A series of antibody Fv variants against frog avidin

The target is avidin from Neobatrachia, possibly a single domain of the protein: MRMKIPAVLTLALLSFTLCTGQKCNLAGQWKNDLGSEMTIDTVFKNGTFLGKYLTAVSSTNKTIVLSPLIGYQQLTDLPSFGFTVKWLFSNSITVFTGQCFLNTSGQRVLQTSWLLRSETQDPQNNWSQTRLGYNIFYPLKKRN

The starting design is an antibody Fv: VH: QITLKESGPTLVKPTQTLTLTCTVSGFSLTDYDVHWIRQPPGKALEWLGVISKNGNTYYNAAFMSRLTITKDNSKNQVVLTMNNMDPVDTATYYCARGQGFLLWFDYWGQGTLVTVSS VL: DIQMTQSPSSLSASVGDRVTITCKASQDLYWFLAWYQQKPGKAPKLLIYDAFNRATGVPDRFSGSGYGTDFTFTISSLQPEDIATYFCQQALILPLTFGQGTKLEIK

The two are predicted to dock like this:
């Protein structure tokens, strides 16, 4: 029994070629599962990136403020990353860490954990000032 | 081809209400924001306000008491209404396209000069 | 409101010259600044966004740099078609505000 070099081996080589994935890159516009939006315009060759997080203020003087973000991604196919958002409405910082994946339809998805740190004037309150959570970011549709 | 075009009166008397219409083509008002900016002769551009893709409006506080921006998505029209015009409001009025609150304008209309003269 | 101040207010240069225009903000913009070109009787055209990114179709002789409150716009080799007024615009917070412009002429 056995087999000469079959069509199965040919399909395996073809399957191996088809399984070489696209790089997952953080550049683009993103919306998380809570409706927040962010933009990462360029990822530099060393993996550094700059971006902005959308903040809308409607409670006192209806306005829009962009909060800056800075981060790094690894230069692998499904890179891990981290970035910091400096909130301009408050004296708070959020750090995100996660990984860029491709879902079954080939869409990029950012799966993240985050820590939100609020300021306190009393060091005794330090341990109640950090919140943690998870966010998934999906690409926004781009019309062009 | 993406275009924006301002239309409306070019001469308005003091105290009258100005109404300008921005007609857009090549993109949907449900996908982009439209801003109004004016330029007094020989002076810097002044941002007046914006209507977002979702219909939310934001106005420059210096004008918000007399300024209204509305839109009709199906007609591809954005309308600026400015009450109680004064000679200092003489300017070229532009509509311009923004995207997702990125707060810069990738396409502008040709502008329309509005003269407010007693 | 964020005040934007440009220098110089006017500038004469020869074809082929390197031209530099500066923009100063009254508060930290990080990199949230845009540059526009406006030819006489025409609307502004976006050249640079986020301080250093060229807009689509903009020639590579146009560049921007800066961070914080001080920003620079450069034309590396001036061409006859570059005669215009150039404006900076802060893109951080509403109301959006613009520099007063720099009028560029050929000697």
């Amino acid at each position: 029994m056995r087999m000469k070099i079959p069509a199965v081996l040919t399909l395996a080589l073809l399957s191996f070629t088809l399984c070489t994935g696209q790089k997952c890159n953080l550049a683009g516009q993103w919306k998380n599962d809570l409706g927040s939006e962010m933009t990462i315009d360029t990822v530099f060759k060393n993996g550094t990136f700059l971006g902005k997080y959308l903040t809308a203020v409607s409670s006192t003087n209806k306005t829009i403020v962009l909060s800056p973000l800075i981060g790094y991604q690894q230069l692998t196919d499904l890179p891990s990353f981290g970035f910091t958002v400096k909130w301009l409405f408050s004296n708070s910082i959020t750090v995100f860490t996660g990984q860029c994946f491709l879902n079954t339809s080939g869409q990029r998805v950012l799966q993240t954990s985050w820590l939100l740190r609020s300021e306190t004037q009393d060091p005794q309150n330090n341990w109640s000032q950090t919140r943690l959570g998870y966010n998934i970011f999906y690409p926004l549709k781009k019309r062009n | 081809q993406i275009t924006l075009k301002e239309s409306g009166p070019t001469l308005v008397k003091p105290t009258q209400t100005l109404t300008l219409t921005c007609t857009v083509s090549g993109f949907s008002l449900t996908d982009y924001d439209v801003h109004w900016i004016r330029q007094p002769p020989g002076k810097a551009l002044e941002w007046l306000g914006v209507i977002s893709k979702n219909g939310n409006t934001y106005y420059n506080a210096a004008f918000m008491s007399r300024l209204t921006i509305t839109k009709d998505n199906s007609k591809n029209q954005v309308v600026l209404t400015m009450n109680n015009m004064d000679p200092v409001d003489t300017a070229t009025y532009y509509c311009a396209r923004g995207q997702g609150f990125l707060l810069w304008f990738d396409y502008w209309g040709q502008g329309t000069l509005v003269t407010v003269s007693s | 409101d964020i005040q934007m101040t440009q220098s110089p207010s006017s500038l004469s240069a020869s074809v082929g010259d390197r031209v530099t225009i500066t923009c100063k903000a009254s508060q930290d913009l990080y990199w949230f600044l845009a540059w526009y070109q406006q030819k006489p009787g025409k609307a502004p055209k976006l050249l640079i966004y986020d301080a250093f990114n060229r807009a689509t179709g903009v020639p590579d002789r146009f560049s921007g740099s800066g961070y914080g409150t001080d920003f620079t716009f450069t034309i590396s080799s001036l061409q006859p078609e570059d005669i215009a007024t150039y404006f900076c615009q802060q893109a951080l917070i509403l109301p959006l505000t613009f520099g007063q412009g720099t009028k560029l002429e050929i000697k």

Every structure here is computed, and every statement about binding is drawn from those models, with nothing measured. Numbering runs sequentially along each chain. Binder residues carry VH or VL, and unprefixed residues belong to avidin.

The Fv sits along avidin's K62 to I70 stretch. VL L92 and VL L94 form backbone-to-backbone hydrogen bonds with L66 and I64, while VH Y58 lies against K62, T63 and I64. The aromatic run of VL Y30, VL W31 and VL F32 gathers around P68. The third VH loop reaches T39, L54, I64 and L66, and VL D50 forms a salt bridge with K52. Each round is compared with the parent sequence, meaning the best design so far.

Round 1 pairs VH S28G with VL Y30R. The serine has no steady contact with avidin, while the tyrosine rests on P68 and L88 and hydrogen-bonds to K86. Once both swaps are introduced, the predicted interaction weakens sharply. The model cannot place this variant with confidence, so there are no new contacts to read. Arginine may be unwelcome beside the positive K86, but the effects of the two swaps cannot be separated.

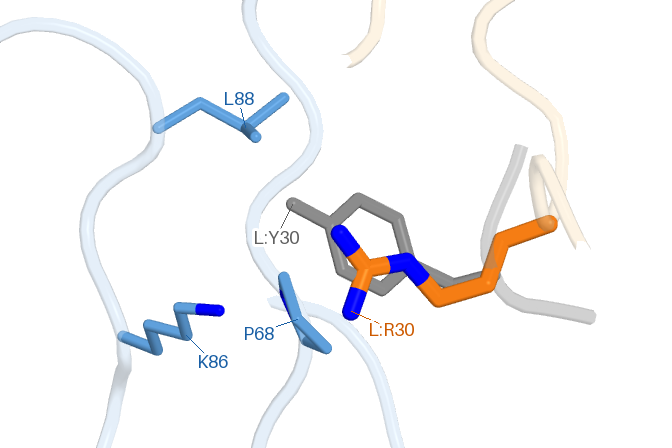
VL Y30R, with the old side chain in gray, the new one in orange, and avidin P68, K86 and L88 in blue. Here and below, any dashes link polar atoms that lie close in one sampled model; the discussion ignores those that don't recur across predictions.

Round 2 tries VL Y30F, removing the hydroxyl from the same tyrosine. All told, the variant is predicted to bind about as before, and the parent sequence stays. Phenylalanine lies against P68, K86 and L88 without the hydrogen bond, which suggests that the ring supplies most of what this position contributes.

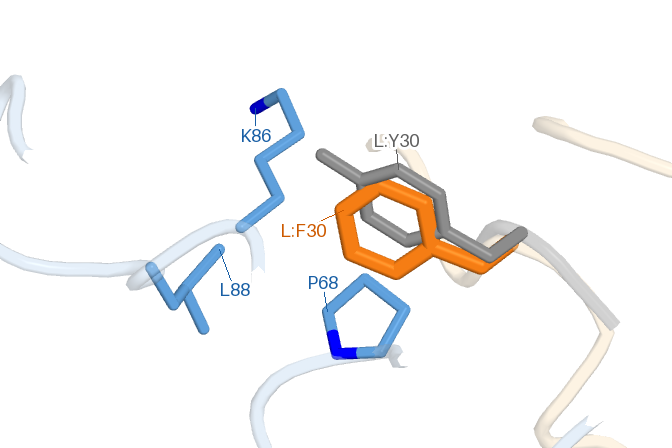
VL Y30F beside avidin P68, K86 and L88.

Round 3 makes VH L102E in the third VH loop, where leucine touches T39. The computed verdict on this target: probable improvement, and the swap is carried forward. Glutamate forms a salt bridge with K52, which plausibly outweighs its closeness to the negative D41. Next door, VH F101 gains contact with E37 and loses I64.

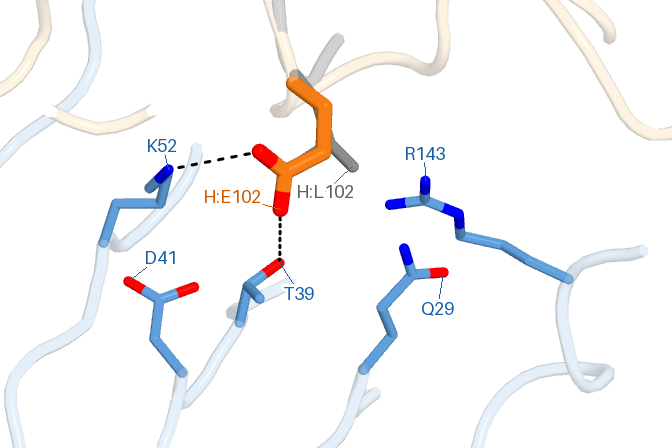
VH L102E among avidin Q29, T39, D41, K52 and R143.

Round 4 combines VL L92G and VL L94K in the third VL loop. Besides their backbone pairing with avidin, the first leucine touches L66 and L88, and the second touches I64 and bonds to T63 through its backbone. The double mutant is expected to bind far less avidly than the parent sequence. Glycine only grazes L66 and lysine only grazes I64, and their backbone bonds are gone. VH Y58 also loses I64, and VH L103 loses L66. The leucines may hold the loop in register, though neither swap can be blamed alone.

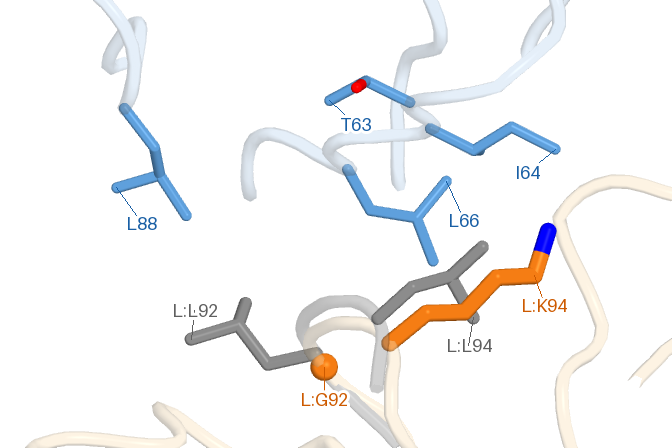
VL L92G and VL L94K with avidin T63, I64, L66 and L88.

Round 5 tests VL L92E, replacing only the leucine that meets L66 and L88. The variant shows poorer predicted binding. The backbone bond to L66 and the contact with L88 survive, but side-chain packing against L66 does not, and VH Q99 loses its packing against R143. A charged group probably suits this leucine-lined patch badly, consistent with a need for nonpolar bulk that glycine also fails to supply.

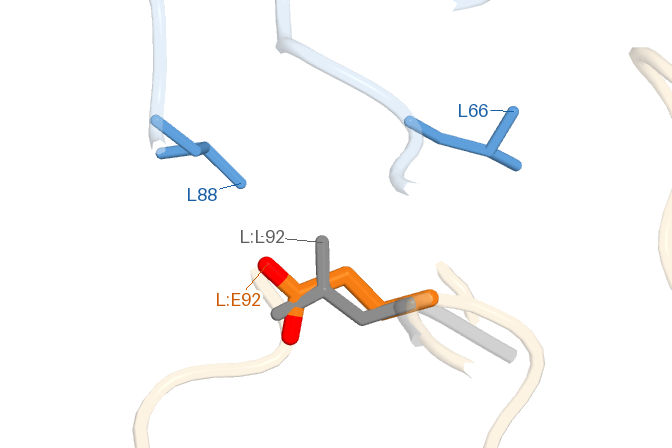
VL L92E next to avidin L66 and L88.

Round 6 joins VH D31S to VL F32G. The aspartate forms a salt bridge with K141, and the phenylalanine sits against K52, L66 and P68. Once these swaps are introduced, the modelled interaction weakens. Neither new residue keeps a steady hold on avidin. Removing a ring from the middle of the interface could leave a gap, but this round cannot distinguish that from the lost salt bridge.

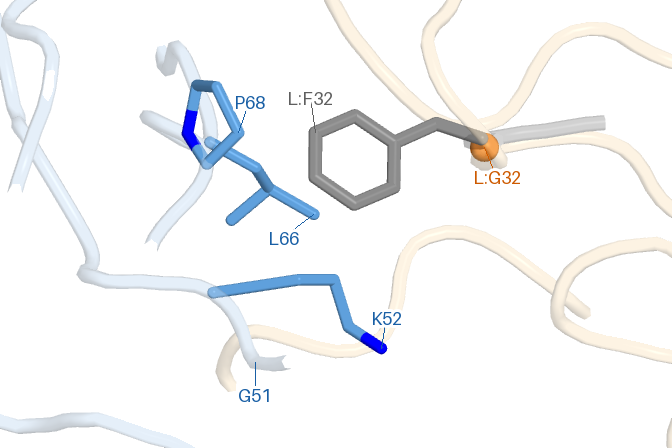
VL F32G with avidin G51, K52, L66 and P68.

Round 7 makes VH Y58E in the second VH loop, where the ring spans K62, T63 and I64. All told, the variant is computed to bind much more weakly. Glutamate hydrogen-bonds to the T63 backbone but does not replace the packing. VL L92 loses its backbone bond with L66, VL L94 loses its bond to T63, and VH L103 leaves L66. The tyrosine seems to brace a stretch of avidin that both chains grip.

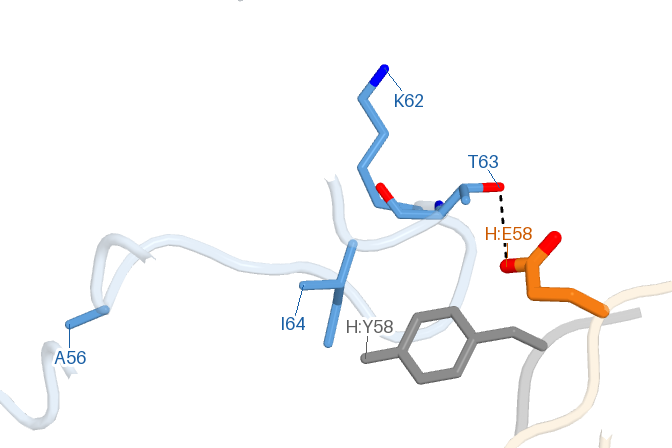
VH Y58E near avidin A56, K62, T63 and I64.

Round 8 brings together VH F101L and VL I93R. In the parent sequence, the phenylalanine touches Q29, E37, T39, K52 and L54, and the isoleucine touches V65. The prediction for this pair: probable improvement, so both swaps join VH L102E. Leucine settles across the strand residues E37 to T39 and K52 to L54, while arginine keeps the V65 contact. VH I2 and VH R97 now reach the terminal N144, although VL L94 gives up its bond to T63. Leucine may fit the strand surface more neatly, but the credit belongs to the pair.

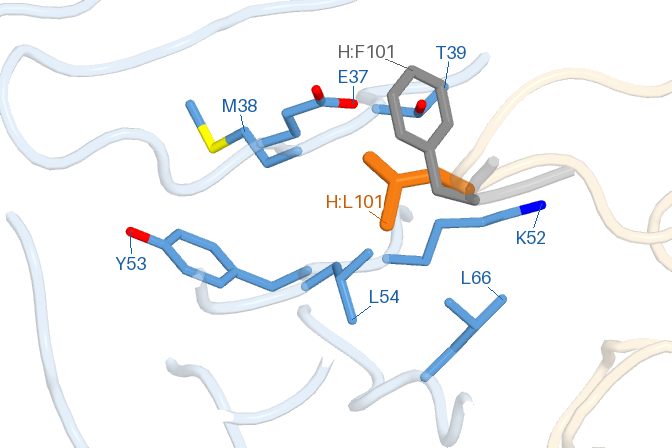
VH F101L with avidin E37, M38, T39, K52, Y53 and L54.

Round 9 couples VH Y58V with VL W31L. The tyrosine covers K62 to I64, and the tryptophan covers L50, G51, P68 and I70. By prediction, this mutant should bind far less avidly than the parent sequence. Valine merely brushes T63, and leucine retains only L50 and G51. Fresh VL contacts with D41 and L50 do not compensate. Both replacements are hydrophobic, so side-chain size or shape probably matters at one or both sites.

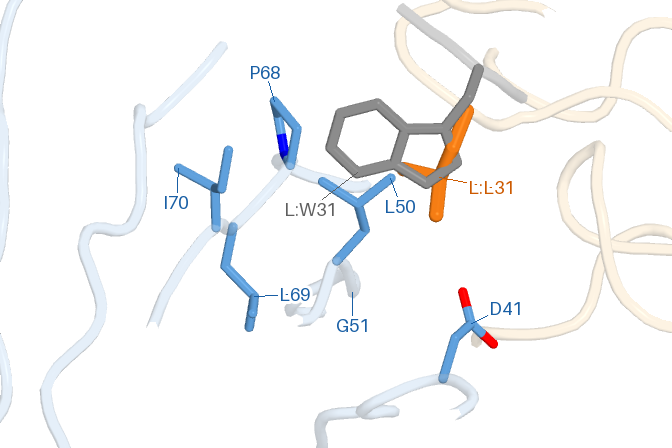
VL W31L with avidin D41, L50, G51, P68, L69 and I70.

Round 10 tries VH L101P, at the leucine lying across E37 to T39 and K52 to L54. The variant shows essentially unchanged predicted binding and is not kept. Proline touches Q29, E37, M38 and L54, while VH E102 picks up packing against T39 and K52. The site appears to accept more than one compact nonpolar shape, perhaps helped by its neighbour.

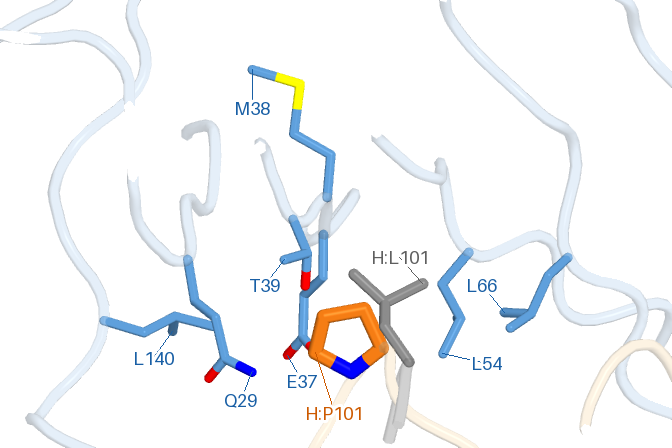
VH L101P with avidin Q29, E37, M38, T39 and L54.

Round 11 applies VH Y58E to the updated parent sequence, in which tyrosine still spans K62 to I64. Once it is introduced, the computed interaction weakens, though less severely than in round 7. Glutamate touches only K62. VL L92 and VL L94 lose their backbone pairing with avidin, and VL R93 loses V65. Seeing the VL loop loosen in both backgrounds supports a bracing role for the ring.

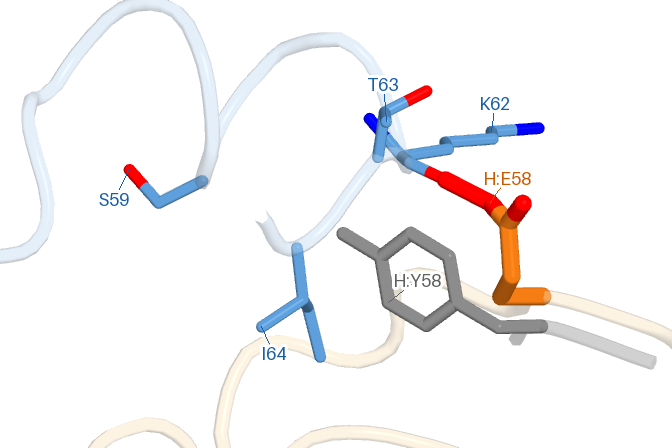
VH Y58E near avidin S59, K62, T63 and I64.

Round 12 makes VH W104Q in the third VH loop, where tryptophan leans on R143. All told, the variant is expected to bind much as before, and the parent sequence stands. Glutamine finds no steady partner, and hydrogen bonds from VH Y32 and VH R97 to N144 drop away. These contacts with avidin's tail seem to add little.

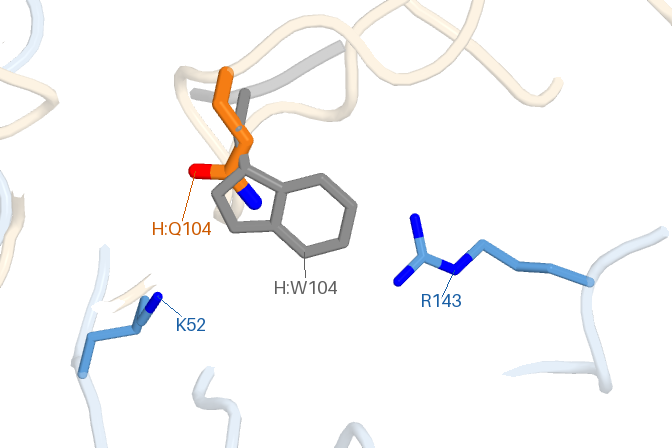
VH W104Q with avidin K52 and R143.

Round 13 takes VH D31S alone, at the aspartate in the first VH loop that pairs with K141. The modelled result: probable wash, and the swap is set aside. The salt bridge disappears, as do the same bonds to N144, perhaps cheaply because water competes well for polar groups at an interface edge. This points to VL F32G as the likelier cause of the decline in round 6, although the parent sequence has changed since then.

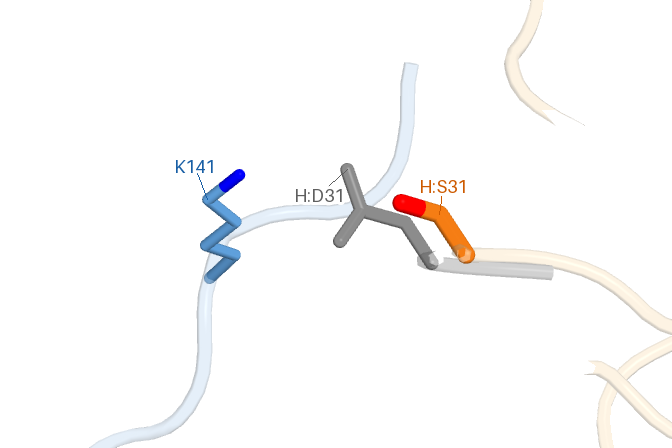
VH D31S beside avidin K141.

Round 14 tests VH G100L, at a glycine in the third VH loop with no steady avidin contact. The mutant is expected to bind more avidly than the parent sequence, and the swap is kept. Leucine reaches I64, which VH Y58 and VL L94 also touch, and probably extends that hydrophobic cluster. Nearby packing shifts: VH L101 trades Y53 and L54 for Q29, VH E102 presses against K52, VL F32 adds S67, and VL W31 lets go of I70.

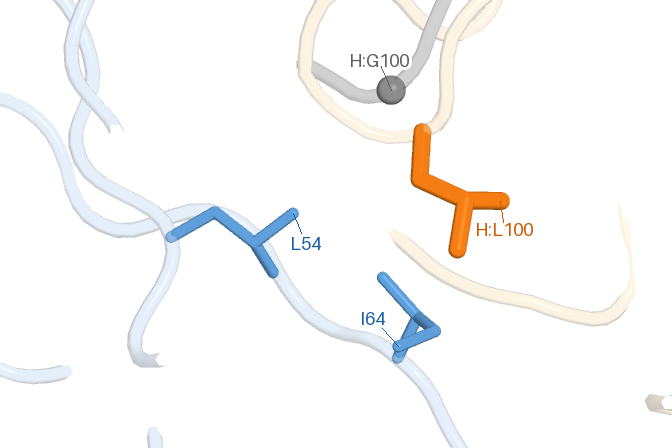
VH G100L with avidin L54 and I64.

The top-ranked design carries VH G100L, VH F101L, VH L102E and VL I93R. Its interface is confidently modelled, and its predicted binding is far better than that of the start. Its sequence is: VH: QITLKESGPTLVKPTQTLTLTCTVSGFSLTDYDVHWIRQPPGKALEWLGVISKNGNTYYNAAFMSRLTITKDNSKNQVVLTMNNMDPVDTATYYCARGQLLELWFDYWGQGTLVTVSS VL: DIQMTQSPSSLSASVGDRVTITCKASQDLYWFLAWYQQKPGKAPKLLIYDAFNRATGVPDRFSGSGYGTDFTFTISSLQPEDIATYFCQQALRLPLTFGQGTKLEIK

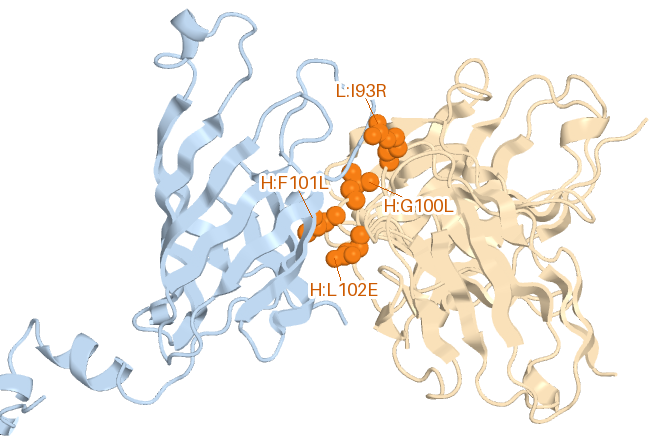
The whole final complex, with avidin in pale blue, the Fv in pale orange, and side chains that differ from the start as orange spheres.

The predictions favor a binder that covers avidin's K62 to P68 stretch with aromatic and aliphatic side chains. That means tyrosine at VH 58, leucine at VH 100 against I64, and leucine at VL 92 by L66 and L88, with the backbone pairing of VL 92 and VL 94 intact. Leucine at VL 94 and the rings at VL 31 and VL 32 also look worth keeping, though that evidence comes from paired swaps. VL 30 accepts tyrosine or phenylalanine.

On the adjoining strands, the models favor glutamate at VH 102 to meet K52 and a compact nonpolar residue, leucine or proline, at VH 101. Arginine at VL 93 is compatible, but is never tested alone. Contacts from VH 31 and VH 104 to the K141 to N144 tail can each be given up at little predicted cost. The changes to avoid are negative charge at VH 58 or VL 92 and, more tentatively, shrinking or charging the other large side chains around I64, L66 and P68.